Client: My target is a probable tail fiber assembly protein: MLEGNTMESERYAVIDAQGNVVNMILWDGISPCRPREGHRAIDASNEPYAMIGGRYEDGKFIPVPPPLPEPLPPEFLREQAMGEKRQRDAAARDAIALLEYVIELDMQQGGEAKKLRAWKKYRVLLNRADISAAPDIYWPTPPDEGV

The starting antibody Fv is: VH: QVQLQESGPGLVKPSETLSLTCTVSGGSISSGNYYWGWIRQPPGKGLEWIGSIYTQWSPTYNPSLKSRVTISVDTSKNQFSLKMNSMTAADTAVYYCARQYLVLSPGRPPPEPGPFDYWGQGTLVTVSS VL: QSALTQPPSVSGAPGQRVAISCTGSSAIIKYIKDVHWYQQLPRTAPKLLIYGNNKRPSGVPDRFSGSQSGTSASLVITGLQPEDEADYFCQSTLSGQRVSVFGTGTKVTVL

Predicted structure:
Amino acid sequence: MLEGNTMESERYAVIDAQGNVVNMILWDGISPCRPREGHRAIDASNEPYAMIGGRYEDGKFIPVPPPLPEPLPPEFLREQAMGEKRQRDAAARDAIALLEYVIELDMQQGGEAKKLRAWKKYRVLLNRADISAAPDIYWPTPPDEGV
Amino acid sequence: QVQLQESGPGLVKPSETLSLTCTVSGGSISSGNYYWGWIRQPPGKGLEWIGSIYTQWSPTYNPSLKSRVTISVDTSKNQFSLKMNSMTAADTAVYYCARQYLVLSPGRPPPEPGPFDYWGQGTLVTVSS
Amino acid sequence: QSALTQPPSVSGAPGQRVAISCTGSSAIIKYIKDVHWYQQLPRTAPKLLIYGNNKRPSGVPDRFSGSQSGTSASLVITGLQPEDEADYFCQSTLSGQRVSVFGTGTKVTVL
Repeated sequence: MLEGNTMESERYAVIDAQGNVVNMILWDGISPCRPREGHRAIDASNEPYAMIGGRYEDGKFIPVPPPLPEPLPPEFLREQAMGEKRQRDAAARDAIALLEYVIELDMQQGGEAKKLRAWKKYRVLLNRADISAAPDIYWPTPPDEGV
Repeated sequence: QVQLQESGPGLVKPSETLSLTCTVSGGSISSGNYYWGWIRQPPGKGLEWIGSIYTQWSPTYNPSLKSRVTISVDTSKNQFSLKMNSMTAADTAVYYCARQYLVLSPGRPPPEPGPFDYWGQGTLVTVSS
Repeated sequence: QSALTQPPSVSGAPGQRVAISCTGSSAIIKYIKDVHWYQQLPRTAPKLLIYGNNKRPSGVPDRFSGSQSGTSASLVITGLQPEDEADYFCQSTLSGQRVSVFGTGTKVTVL
């Protein structure tokens, strides 16, 4: 439960009789909290090694590596890649549109034609990017504004 | 009360590395109660999660940014940091640090990250030469 | 775009009800357990508004409510006030992957 404008609770590790951490609970320090018989709750708010599946021995939580995250779904990775391609393409279209207006209106300050060619080349390379290689896509480098 | 404050350069040159630090006050970054995260927002656009770290364990990252992002913790200074390589103009954004509340799920250690309940005020990082 | 889709904008007159949807893509919907909502006033950081689908942090008015059904979550604002004009974002964490995702964002305009 959130208290005030923040989530302030004390983290407790529930330990079985053999020293295994069998549960982690959030407790506000006020509400009644009773572990099952043979279990006990230990304040673990400043104990980064206190986690389910860990050990509590001789008054200490034994360091264990966290499990690896589950793999991301391939469909999600492709969605992220398509989104990134669309964002990059939209930025290039905006840059091109502005440069074309500057040239059309004869408002050049120098280098706009070169920049325009660079952005058009970037769009071509972007269109060729292999989305099926997500998440290991080699995106082209966008032209640098002002160079 | 917990407060977060971003610090770092406001201007970064293209291809260079961004380095930001979040200083936490009113609470301990060593606490096992929270993840600590970085989120960015390009001007006029939406929020993008960059990554989160649980105390001193390995961070998790947005898969689209993972290859160029590192998040780390300095417990002696009560700080966590973001490094992002190979910056481009598309990386121009307001960068926020935020505290991320835990969701406890039996059989899933470490605890799952949940909502972001405290945010820094944000720092604008512009990528320009 | 994002795996969590919101309408770009909604509007209402003061006192009216508005609703904002947050829809997970087919690729991620089975990993979404909880949806959280944030209010972002102009030129400020986001503020947590709703967490765990339907819970309000202390200090958030009860005219804000959230729900989840099937593939979609919803934020509802009743009794719309001028100060509710802001951007609203949903967010979730993909269970087991520890990856957080934000929705595309919705601008609420008070007419």

How does it sit?

Consultant: Every structure and outcome here comes from computational prediction, with no assay behind it. Numbering each chain sequentially, light-chain A27, I28, L94, V99 and V101 gather around F76 in a target helix. Light-chain CDR-L3 follows the target's P69 to L72 loop, while heavy-chain W57 and P110 rest against its nearby prolines. This design is our first reference.

Client: What does light-chain Q97R do to the strength of the complex?

Consultant: It is predicted to strengthen it greatly, and becomes the reference. Glutamine only rests against target L72. Arginine keeps that contact, forms a salt bridge with target E70 and hydrogen-bonds to the P71 backbone. Its length and positive charge seem well suited to this acidic spot.

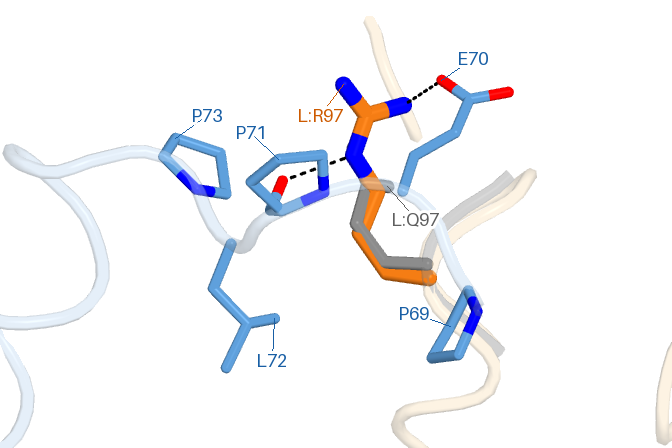
Light-chain Q97R beside target E70, P71 and L72, with the old side chain gray, the new one orange and target residues blue. The close-ups each come from a single predicted structure, whose polar contacts are dashed; some don't hold up in repeat predictions, and the text doesn't count them.

Client: Is heavy-chain P106T+P110G an upgrade or a downgrade?

Consultant: A predicted upgrade, so both replacements carry forward. Position 106 loses a faint contact with target N23, and glycine 110 now only grazes target P67. Meanwhile, heavy-chain Y101 and light-chain Y51 reach target M7. Removing two prolines may let CDR-H3 settle differently, but neither earns the credit alone.

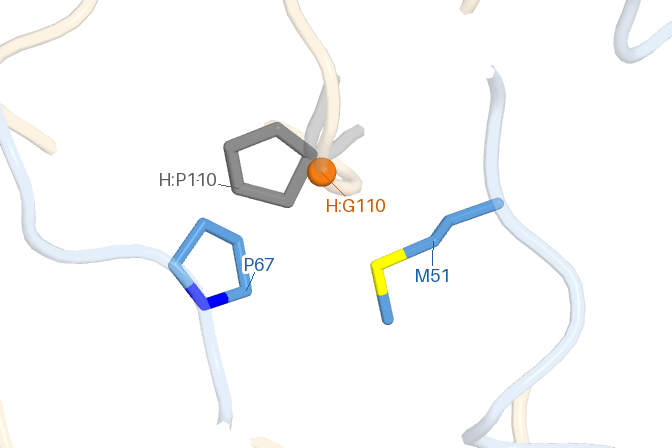
Heavy-chain P110G near target M51 and P67.

Client: Is heavy-chain D117Q + light-chain R98T predicted to strengthen or weaken binding?

Consultant: To weaken it, so the reference stays. Glutamine gains a contact with target M7. Threonine still touches target P69 but lacks arginine's hydrogen bond to the P67 backbone. It may be too small here, though the two effects cannot be separated.

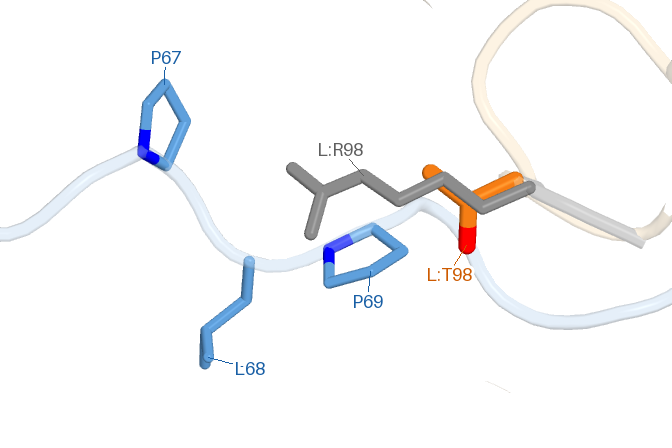
Light-chain R98T beside target P67, L68 and P69.

Client: Were the binder to carry heavy-chain W57M + light-chain P57S, how would it fare?

Consultant: Likely far worse than the reference, which stands. Tryptophan lies against target M51, P66 and P67; methionine holds none of them, and the binder shifts. Light-chain position 57 has no stable contact either way, so I suspect the missing aromatic face, a natural partner for proline rings.

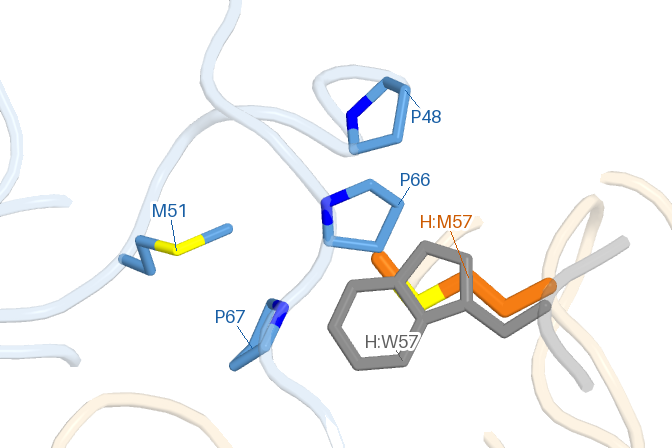
Heavy-chain W57M near target P48, M51, P66 and P67.

Client: Does heavy-chain Y54L + light-chain P57L gain affinity?

Consultant: No, predicted affinity falls, and the pair is dropped. The light-chain leucine reaches target N5 and T6, but the heavy-chain leucine cannot make tyrosine's hydrogen bond to target R11. That loss may outweigh the new packing.

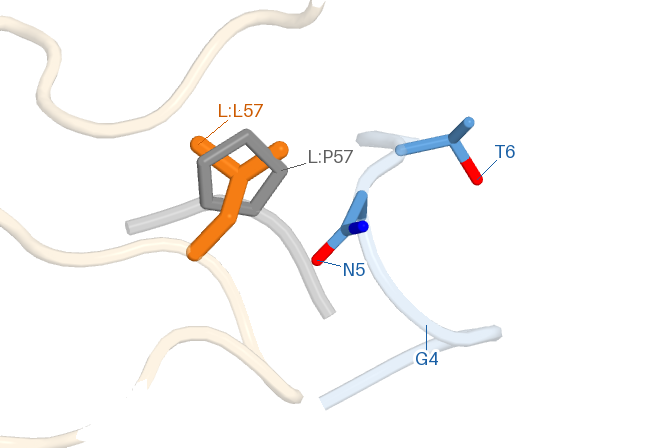
Light-chain P57L beside target G4, N5 and T6.

Client: What does heavy-chain P111R do to the complex?

Consultant: It weakens it in the prediction, so we keep the reference. Proline has no lasting contact. Arginine bonds to the target S45 backbone but sits near target R11, another positive charge. The binder moves, and heavy-chain G32 and Y54 lose their bonds to R11. Repulsion may contribute in this arrangement.

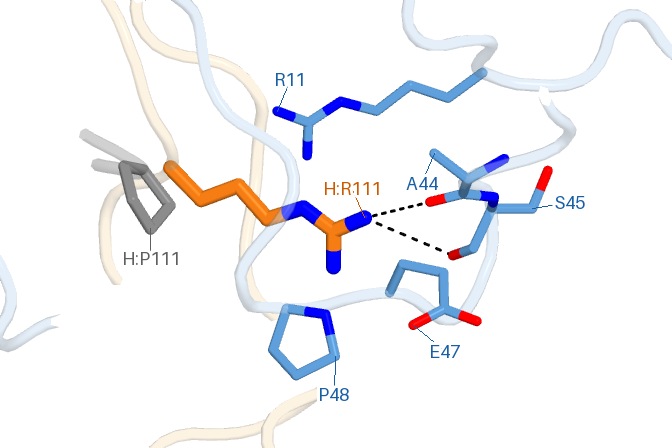
Heavy-chain P111R near target R11, S45 and P48.

Client: Which way does heavy-chain S31N + light-chain A27N take binding?

Consultant: It is a predicted downgrade and is set aside. Heavy-chain position 31 trades a hydrogen bond to the target S45 backbone for a glancing touch on N46. Light-chain N27 gains a bond to target E79, but heavy-chain framework contacts with target F76, D144 and E145 disappear. The new bond apparently does not cover the losses.

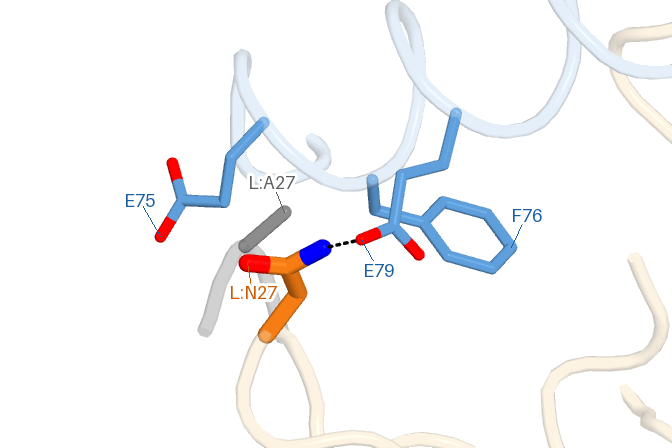
Light-chain A27N beside target E75, F76 and E79.

Client: Should light-chain R98Y strengthen or weaken binding?

Consultant: It is predicted to strengthen it, giving a new reference. Tyrosine keeps the contact with target P69 and gives up the P67 backbone bond. The binder repositions: heavy-chain Y54 leaves target R11 for P66, W57 reaches target P65, and L102 makes a backbone bond to R11. Since threonine also lost the P67 bond, a ring suited to this proline-rich stretch may be what counts.

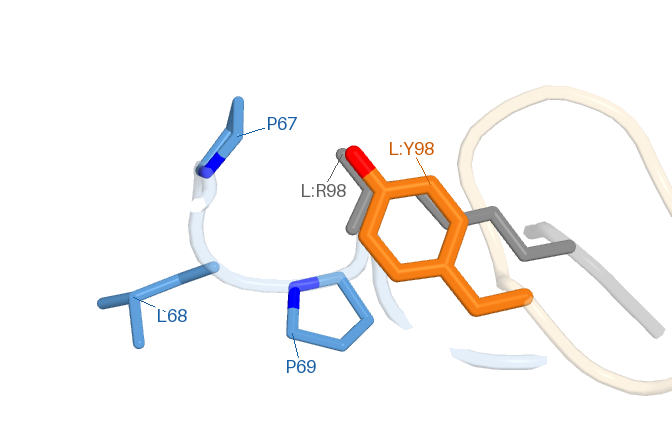
Light-chain R98Y beside target P67, L68 and P69.

Client: How would the binder fare with heavy-chain Y34F+P111R?

Consultant: Likely far worse, leaving the reference unchanged. Phenylalanine loses only a faint touch on target N5. Proline 111 by now packs against target R11 and P48, and arginine exchanges that for a bond to the P48 backbone. The binder shifts, losing contacts with target M7, P142 and E145.

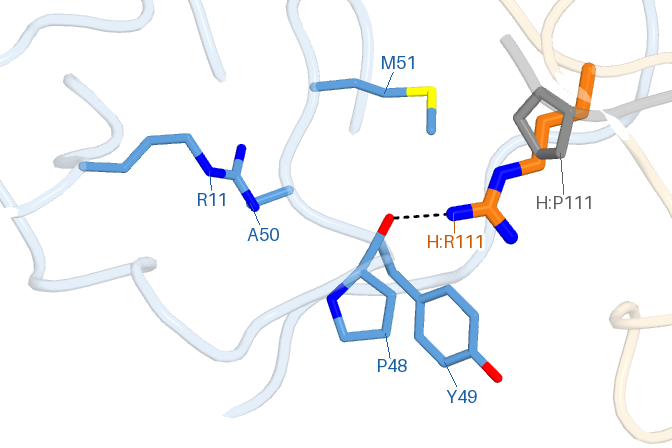
Heavy-chain P111R near target R11, P48, Y49 and M51.

Client: Is heavy-chain P111R alone a gain-of-affinity replacement on this reference?

Consultant: No, modelled affinity drops sharply, and it is not kept. Arginine touches target M51, but gives up proline's packing and again lies near target R11. Heavy-chain L102 loses its bond to R11 as the binder moves. So the previous step's large drop need not involve Y34F.

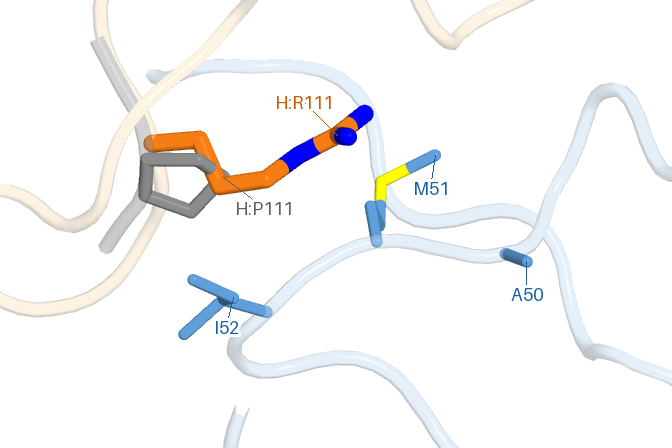
Heavy-chain P111R near target A50, M51 and I52, with the old binder laid onto the new pose.

Client: What does heavy-chain Y101W + light-chain Y51F do?

Consultant: It weakens the computed complex, so the reference holds. Both tyrosines touch target M7, and the light-chain one bonds to the target E8 backbone. Tryptophan moves to target L26, while phenylalanine, lacking the hydroxyl, has no stable contact. The binder shifts and loses contacts with target R11. Either replacement could be responsible.

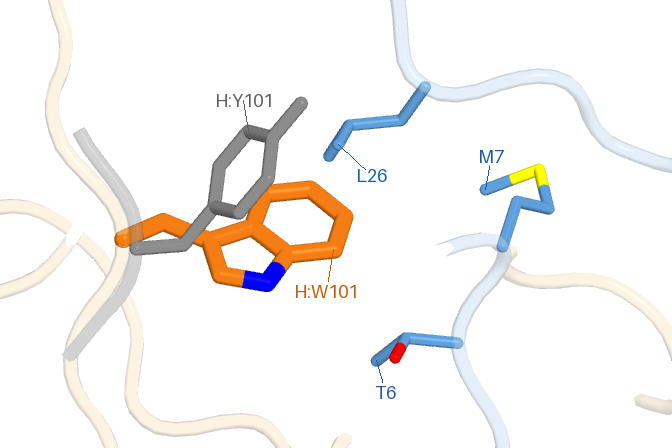
Heavy-chain Y101W near target T6, M7 and L26, with the old binder laid onto the new pose.

Client: Is light-chain K33A an upgrade or a downgrade?

Consultant: A predicted downgrade, also discarded. Neither side chain keeps hold of the target, yet the binder moves and heavy-chain CDR-H3 loses contacts with target R11, M24 and P48. The contacts at position 33 do not explain why.

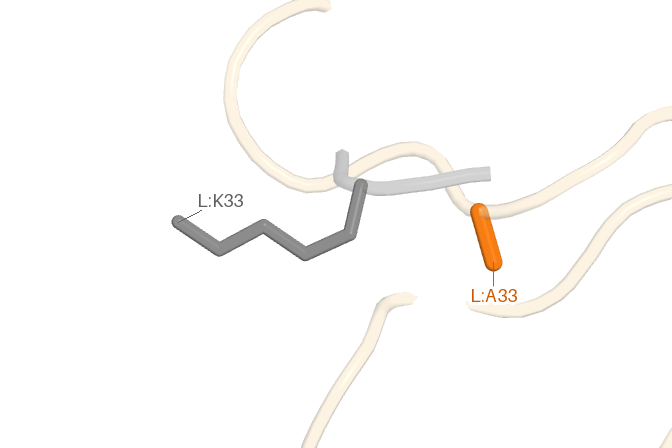
Light-chain K33A, with no target residue close enough to draw.

Client: Is heavy-chain L102V+P111R expected to strengthen or weaken binding?

Consultant: To strengthen it, and the pair joins the reference. Valine gives up leucine's contacts with target R11 and P48. In the shifted complex, arginine packs against target P48 and Y49 and bonds to the V64 and P65 backbones, with no close approach to R11's charge. P111R alone does far worse on the same reference, so L102V makes the difference, perhaps by letting the loop redirect the arginine. Valine alone is untested.

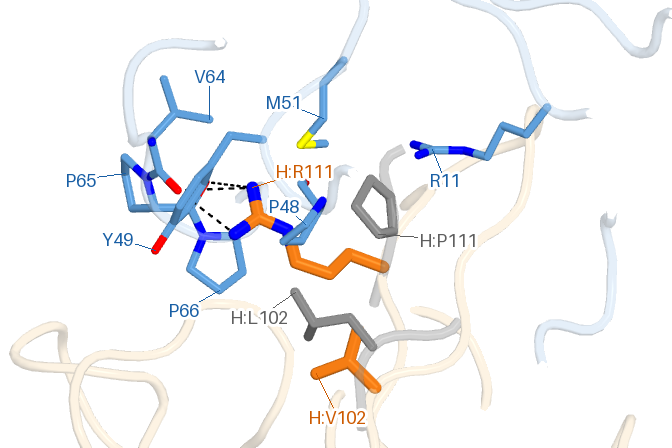
Heavy-chain L102V+P111R near target R11, P48, Y49, V64 and P65.

Client: How would heavy-chain P115Y + light-chain R97I compare?

Consultant: Likely worse than the reference, which remains. Tyrosine loses proline's slight contact with target L2. Isoleucine packs against target E70, L72 and P73, but can form neither the salt bridge nor the P71 backbone bond. That fits the first step, although this pair does not isolate the cause.

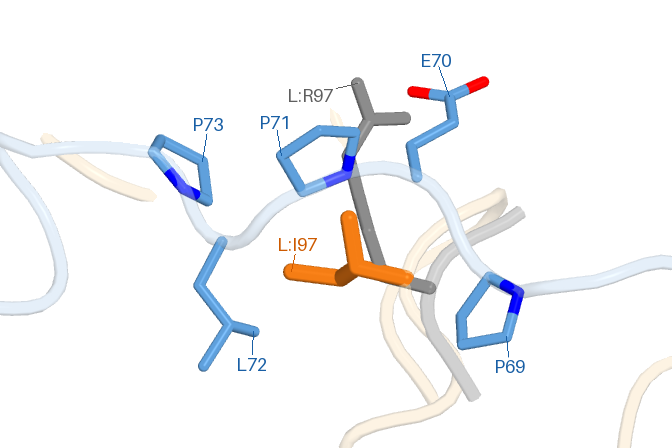
Light-chain R97I beside target E70, P71, L72 and P73.

Client: Which design is best overall?

Consultant: The one carrying heavy-chain L102V+P106T+P110G+P111R and light-chain Q97R+R98Y. It is predicted to bind far better than the start, with a confidently modelled interface.

Its sequence is: VH: QVQLQESGPGLVKPSETLSLTCTVSGGSISSGNYYWGWIRQPPGKGLEWIGSIYTQWSPTYNPSLKSRVTISVDTSKNQFSLKMNSMTAADTAVYYCARQYVVLSTGRPGREPGPFDYWGQGTLVTVSS VL: QSALTQPPSVSGAPGQRVAISCTGSSAIIKYIKDVHWYQQLPRTAPKLLIYGNNKRPSGVPDRFSGSQSGTSASLVITGLQPEDEADYFCQSTLSGRYVSVFGTGTKVTVL

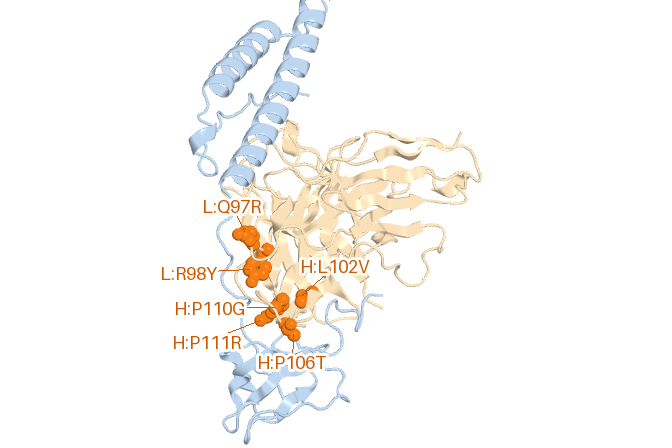
The whole final complex, with the target pale blue, the binder pale orange and side chains that differ from the start as orange spheres.

Client: What does this target want from a binder?

Consultant: The predictions favor arginine at light-chain 97, facing target E70, and nonpolar side chains around target L72 and F76, such as light-chain I28, L94, V99 and V101. The target's P65 to P69 stretch appears to suit aromatic rings at heavy-chain 54 and 57 and light-chain 98; in the final complex, that last tyrosine also bonds to the P67 backbone. Tyrosines at heavy-chain 101 and light-chain 51 cover the target's N-terminal segment, while heavy-chain L104, S105 and T106 engage target R11 and the M24 to L26 strand.

Arginine at heavy-chain 111 is favored only alongside V102, where it reaches target backbone. The predictions argue against placing its charge near target R11, trading away those aromatic rings, or assuming that a residue without contacts, such as light-chain K33, is free to replace.